The target was a sigma factor-like helix-turn-helix DNA-binding protein from Rhizobium radiobacter.

Target sequence: MSLGEVIQFRDGSYDVRAIVDNRYVIRLRNRKTGTETYEIWTSEQRDEFDRNQSRTIDVEDRACQIYERHLGKETYANLGREYGISKERVRQICVRQARKAKAAKG

Starting minibinder sequence: ERRRRLRERLIESFFERVENFIENMNEFLKEALRRSGGGRLSKEDRREYERFREEMEAEIDRDLEEIRRLA

Modelled complex:
């Protein structure tokens, strides 16, 4: 992982301000407030943070994929079968994603 | 070997200073967020927070430069 790379996650982003031995000075930006805060992490804490945020991002990426494919005319039933969820859950995901798309346009 | 021990002392001092900065900045930010209701900071609070941050960033740069010289 290189210095200066900004890593995105659901609630914000972080970058590594400094690496000294196995400790990191982390600069976190909160997306809601736009403020930057700092933390000191071990490499293990950084790995755990990235792992947890990758799971969150994977869930949102799946929701976006489902929505885009539905806009491309795939049925809720087909998507539910492929992603291992009920077609009603697919519909709920698409409604939520449509709301997010409308808000972002705004 | 002696150079290694000096470097280790500078690293410990560096993280101690950074931790102190973090505590002070977090305390200020906590109060500023109360004033803003959890959203964007007021213009005055944002300026003051950025002044704290800039001071910390300058200290980090100086400390890292010194630690690098002893590598």

All structures and binding outcomes described here came from computational prediction, and none was measured.

The first trial applied G39S, E57D and L64E to the starting design, the initial reference, and gave a predicted loss. The shorter Asp57 kept the salt bridges to the target's Arg17 and Arg27 and the hydrogen bond to its Tyr38, but no longer packed against that ring. Glu64 placed a charge against the target's nonpolar Ala18, while Ser39, in the binder's loop, remained peripheral. The binder's Arg53 and Met56 also lost contacts with Tyr38, so looser packing there may have contributed.

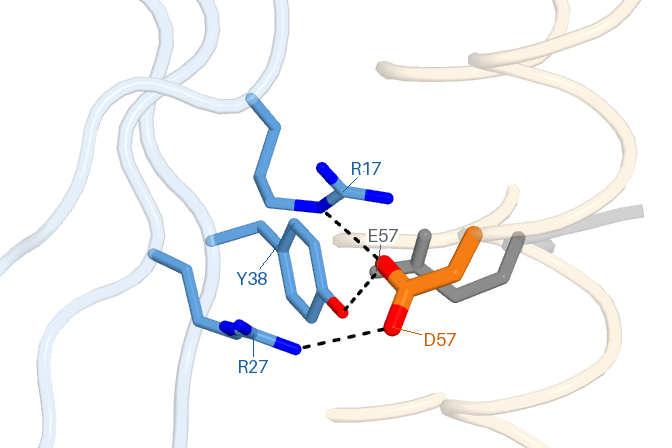
The E57D change beside target Arg17, Arg27 and Tyr38, with the old side chain in gray, the new one in orange and target residues in blue. Each close-up shows one of several predicted models, with close polar atoms joined by dashes; the text follows the consensus of the predictions, so the two can differ.

With V18W, I22N and D61E, the second trial was expected to be a much weaker binder. No reliable complex emerged, leaving only the old contacts to reason from. In the binder's first helix, Val18 had rested on the target's Val25 and Ile40, and Ile22 on its Tyr38, Glu39 and Ile40. A bulky tryptophan and a polar asparagine plausibly disrupted this largely hydrophobic fit. Glu61 lengthened a side chain that had paired with target Arg17.

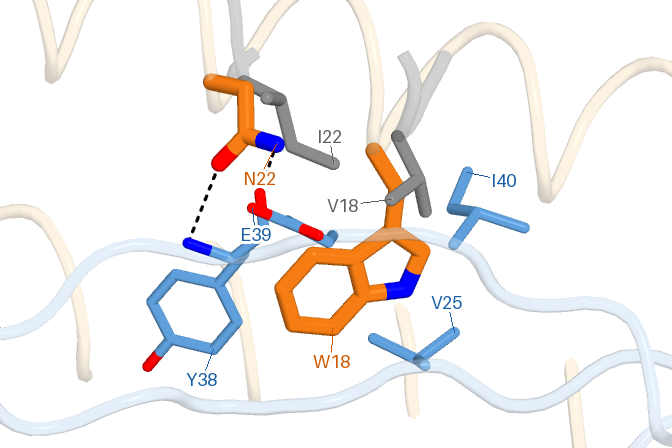
V18W and I22N beside target Val25, Tyr38, Glu39 and Ile40.

The third trial, V18W, R46N and E57F, produced a large predicted loss, and the binder could not be placed with confidence. Arg46 had only grazed the target's Gly34. The likelier causes were crowding by Trp18 and the removal of Glu57 from the second helix, since phenylalanine could not replace its salt bridges to target Arg17 and Arg27.

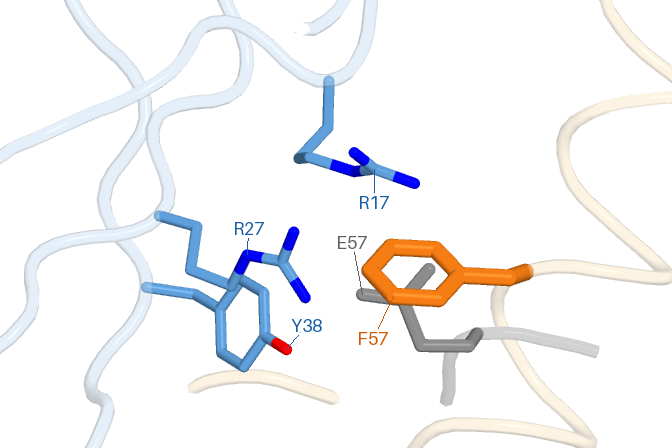
E57F beside target Arg17, Arg27 and Tyr38.

F15Y, Y49W and D61E made the fourth trial far inferior by the score, with no dependable model of the complex. Phe15 had lain against the target's Val20, Arg23 and Ile40, where an added hydroxyl may have been hard to accommodate. Trp49 removed the hydroxyl that had bonded to the backbone of target Glu36, and Glu61 extended the reach of an acid already paired with target Arg17. These effects could not be separated.

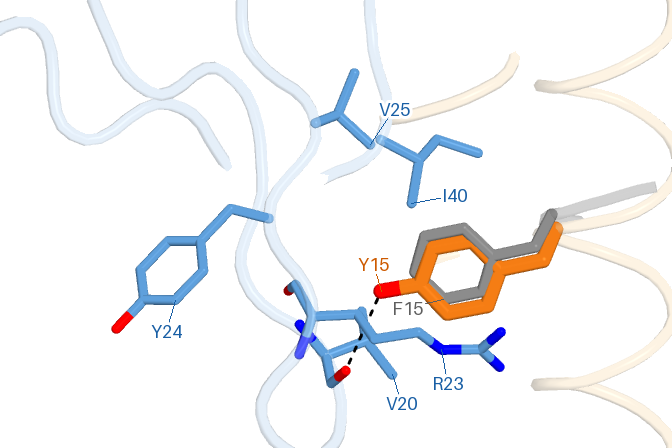
F15Y beside target Val20, Arg23, Tyr24, Val25 and Ile40.

The fifth trial combined V18L, L33S and E57M and was a much poorer predicted binder. Its position on the target was unresolved. Leu18 enlarged the side chain facing target Val25 and Ile40, Ser33 shortened the one that had met target Thr33, and Met57 offered no charge to the target's arginines. Any of the three could have contributed.

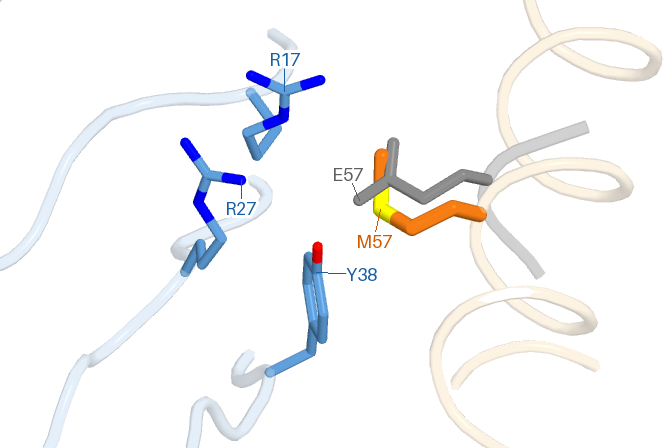
E57M beside target Arg17, Arg27 and Tyr38.

A large predicted loss followed F15V, V18I and E57D in the sixth trial, which yielded no trustworthy pose. Asp57 had been compatible with a docked complex in the first trial, so suspicion fell more on the first helix. Val15 offered the target's Val20 and Ile40 much less surface than phenylalanine, while Ile18 added bulk next to its Val25. Keeping the side chains hydrophobic was apparently not enough.

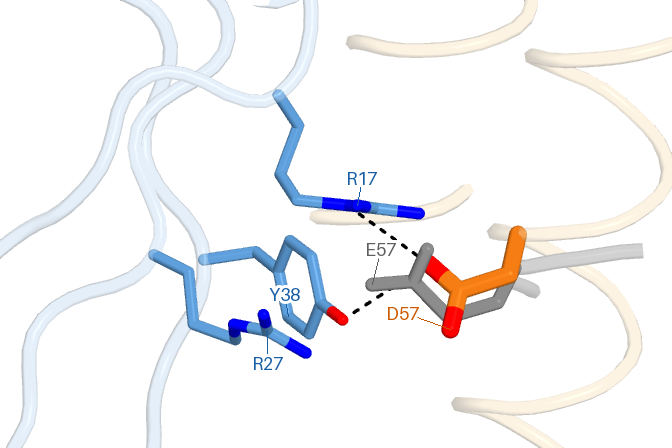
E57D beside target Arg17, Arg27 and Tyr38.

The seventh trial, L29F, Y49H and R53A, was expected to be a weaker binder. Phe29 did not maintain leucine's contact with the target's Thr35, and His49 lost the hydrogen bond to the backbone of its Glu36. Ala53 gave up both a salt bridge to Glu36 and a hydrogen bond to target Tyr38. Further along the binder, Asp61 parted from target Arg17, suggesting a broad loosening of the interface.

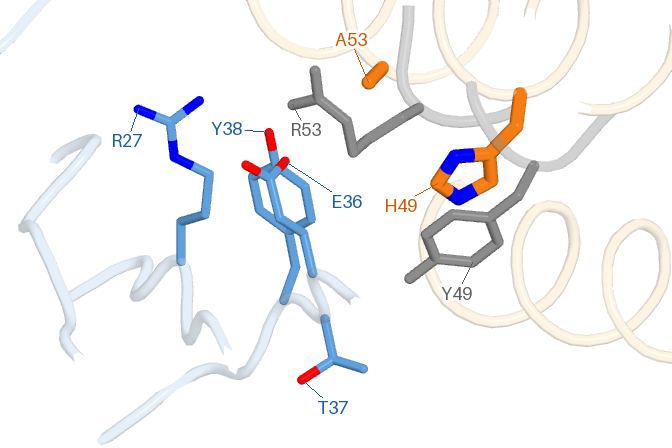
R53A and Y49H beside target Arg27, Glu36, Thr37 and Tyr38.

N24A, L29V and R53K left the eighth trial inferior by the score. Position 24 had no lasting contact in either form, and Val29 still reached the target's Thr35. Lys53 preserved the salt bridge to target Glu36 but not arginine's packing or its hydrogen bond to target Tyr38, from which the binder's Glu57 also drew back. Reduced coverage of that ring was a possible cause.

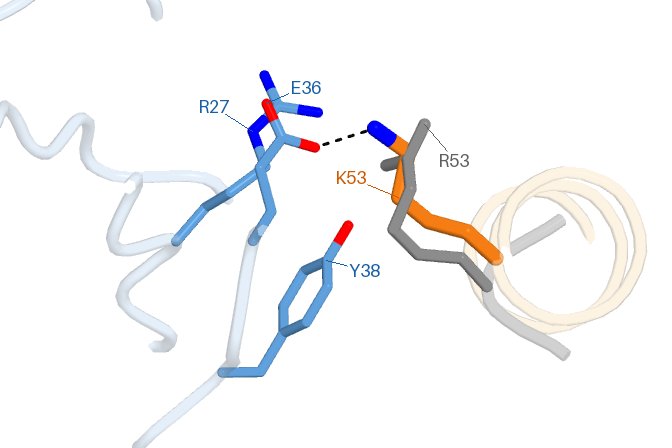
R53K beside target Arg27, Glu36 and Tyr38.

In the ninth trial, M25L, N26K and R53V left predicted binding essentially unchanged. Leu25 and Val53 both packed on the target's Tyr38, joined by the binder's Phe21, while Lys26 made no lasting contact. Valine forfeited the salt bridge to target Glu36 but also removed a positive charge near target Arg27. Arg53 was therefore replaceable in this setting, perhaps because nonpolar packing and reduced repulsion compensated. The starting design remained the reference.

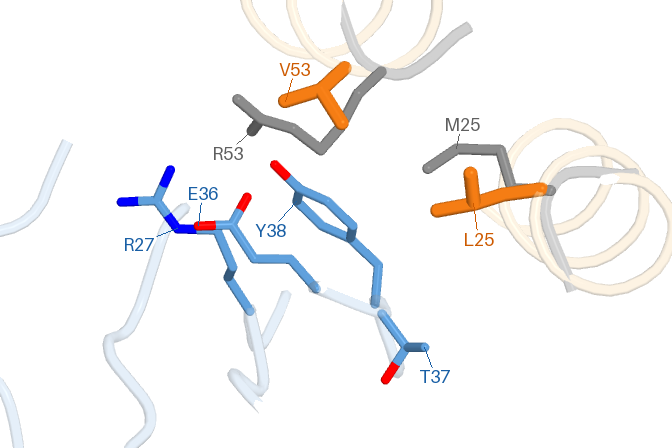
R53V and M25L beside target Arg27, Glu36, Thr37 and Tyr38.

The tenth trial, E8A, M25L and E50D, gave a predicted gain. Leu25 took over methionine's contact with the target's Tyr38, and Ala8 stayed out of the interface. Asp50 came near target Glu36, a nominally unfavorable pairing, but the binder's Arg46 formed a salt bridge to that glutamate, and Glu57 gained a hydrogen bond to target Arg17 involving the backbone. These indirect additions may have mattered more than the contacts at the changed sites. All three changes entered the reference.

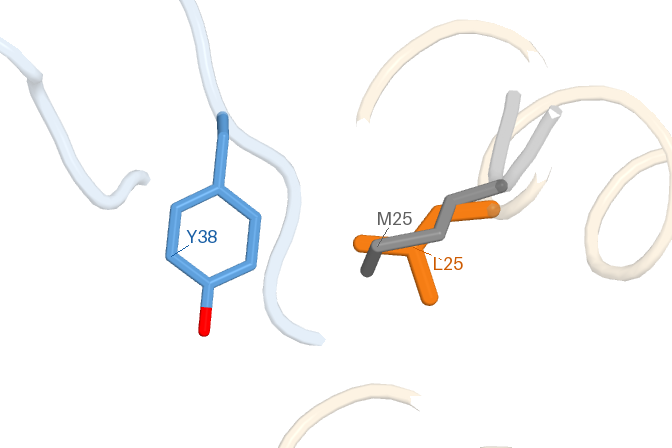
M25L beside target Tyr38.

With I11V, E12R and R53K, the eleventh trial was a poorer predicted binder. Val11 still rested on the target's Val20, but reversing the charge at binder position 12 abolished a salt bridge to target Arg23. Lys53 retained its pairing with target Glu36 and its packing on target Tyr38, though not the hydrogen bond to the latter. The binder's Arg46 also left Glu36, so the loss of polar contacts offered a reasonable explanation.

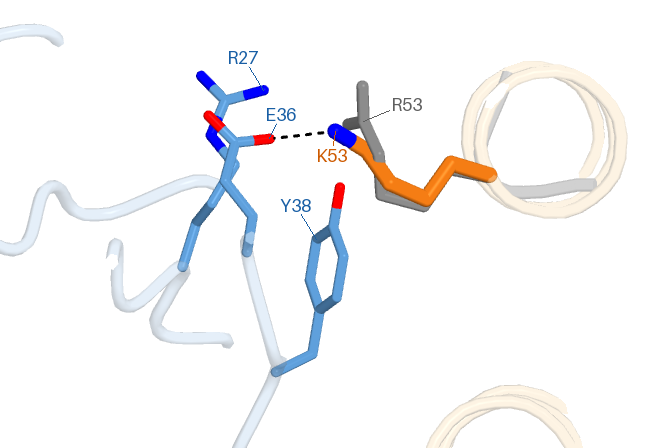
R53K beside target Arg27, Glu36 and Tyr38.

The twelfth trial, I11V, N26K and L29N, was expected to be a stronger binder. Val11 kept the contact with the target's Val20, and Lys26 found no steady partner. Asn29 packed on target Thr35 as leucine had, and added a hydrogen bond to the backbone of target Glu36, although the binder's Tyr49 lost its own bond to that backbone. Binder residues Phe21, Leu25 and Leu33 gained packing on target Tyr38, Thr37 and Thr35, respectively. A small amide able to bond with the exposed strand may have helped seat the helix. This design became the reference.

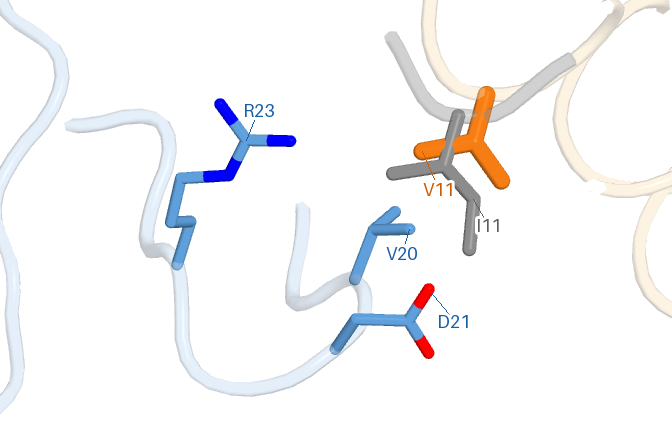
I11V beside target Val20, Asp21 and Arg23.

M56I, D63S and L64V, in the thirteenth trial, brought neither a predicted gain nor a loss. Ile56 packed on the target's Tyr38 as methionine had, and Ser63 lay outside the interface. The shorter Val64 only brushed target Ala18 and Val20, which suggested that leucine's packing there was dispensable. The reference was retained.

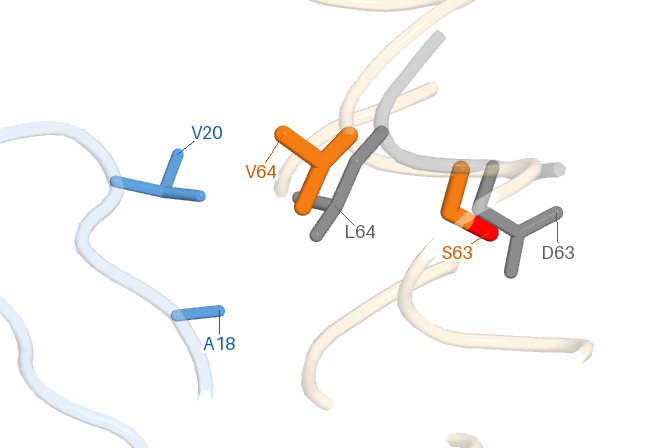
L64V and D63S with target Ala18 and Val20.

The fourteenth trial introduced V11I, I22L and L25Q and was far inferior by the score. Ile11 simply restored an earlier side chain against the target's Val20. Leu22 touched target Tyr38 but no longer reached Glu39 or Ile40, suggesting that the branching of isoleucine mattered. Gln25 kept its packing and even bonded to the backbone of Tyr38, but a polar group may have been costly beside the ring.

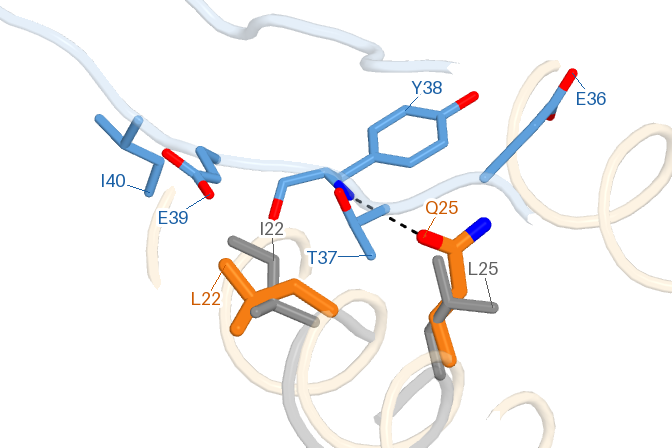
I22L and L25Q beside target Glu36, Thr37, Tyr38, Glu39 and Ile40.

F14R, F21L and Y49W led to a predicted loss in the fifteenth trial. The binder adopted a different pose, in which none of the new side chains held a steady contact. Phe14 had covered the target's Val20 and Val25, a nonpolar surface ill suited to arginine, while Phe21 had met its Tyr38 and Tyr49 had bonded to its Glu36. Losing these separate anchors together probably allowed the shift.

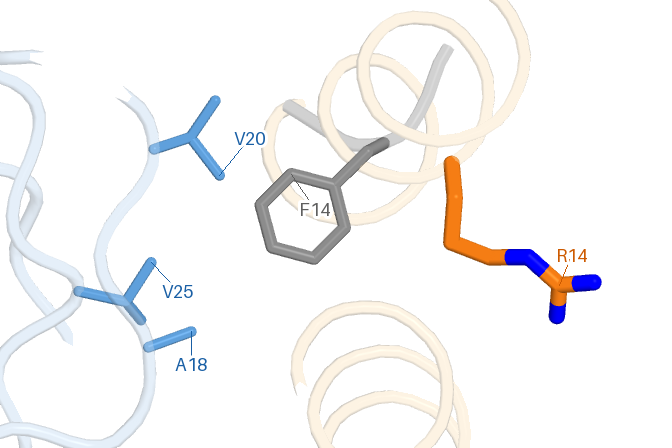
F14R beside target Ala18, Val20 and Val25.

The sixteenth trial, F15H, I22P and L64V, was a far poorer predicted binder. Of phenylalanine's partners on the target, the more polar His15 kept only Ile40. Pro22 moved from target Tyr38, Glu39 and Ile40 to Thr37, and the binder's Val11 and Leu25 lost their packing, consistent with proline distorting the helix. Val64 lay on target Ala18 and Val20 and, having been tolerated earlier, was the least likely cause.

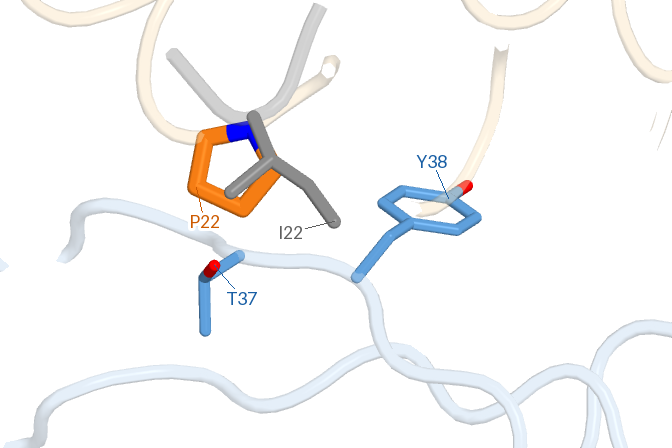
I22P beside target Thr37 and Tyr38, with the old binder superimposed on the new pose.

With M56I, E59L and E66R, the seventeenth trial was superior by the score. Ile56 maintained the packing on the target's Tyr38, while Leu59 and Arg66 made no lasting contact. The binder's Tyr49 switched its hydrogen bond from the side chain of target Glu36 to the backbone and gained packing on target Thr35, which Asn29 relinquished. Binder Ile60 settled against target Arg17. Since M56I had appeared in a neutral trial and the other two sites were outside the interface, the contacts did not clearly explain the result. All three changes were kept.

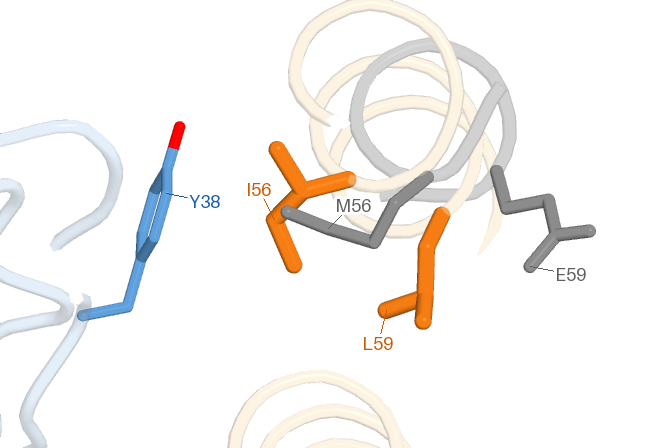
M56I and E59L with target Tyr38.

This design was the best overall and a far better predicted binder than the starting one. It carried E8A, I11V, M25L, N26K, L29N, E50D, M56I, E59L and E66R, and its interface was modelled with confidence.

Final sequence: ERRRRLRARLVESFFERVENFIENLKEFNKEALRRSGGGRLSKEDRREYDRFREEIEALIDRDLERIRRLA

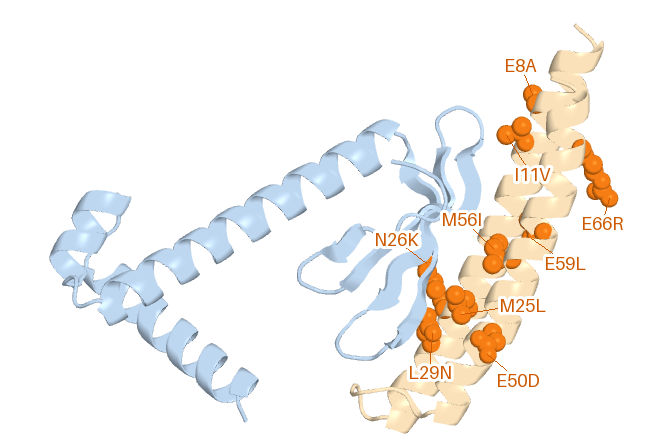
The whole final complex, with the target in pale blue, the binder in pale orange and side chains that differ from the start as orange spheres.

Although changes were only tested in groups, the predictions favored a closely fitted hydrophobic face on the binder's first helix. Phe14, Phe15, Val18 and Ile22 covered the target's Val20, Val25, Ile40 and Tyr38, and every trial that altered one of them gave a predicted loss, even when the replacement was similar. Target Tyr38 was best surrounded by nonpolar side chains, with the binder's Phe21, Leu25 and Ile56 joining Ile22.

Around this core, the predictions favored Asn29 and Tyr49 as hydrogen-bond partners for the backbone of target Glu36, and complementary charges: binder Glu57 for target Arg17, Glu12 for Arg23, and Arg7 for Asp21. Binder positions 11, 53, 56 and 64 allowed some variation, although lysine at 53 appeared only in poorer predicted binders. They disfavored added bulk at binder position 18, polar residues or proline in the hydrophobic face, replacement of Tyr49, and shortening or neutralizing Glu57.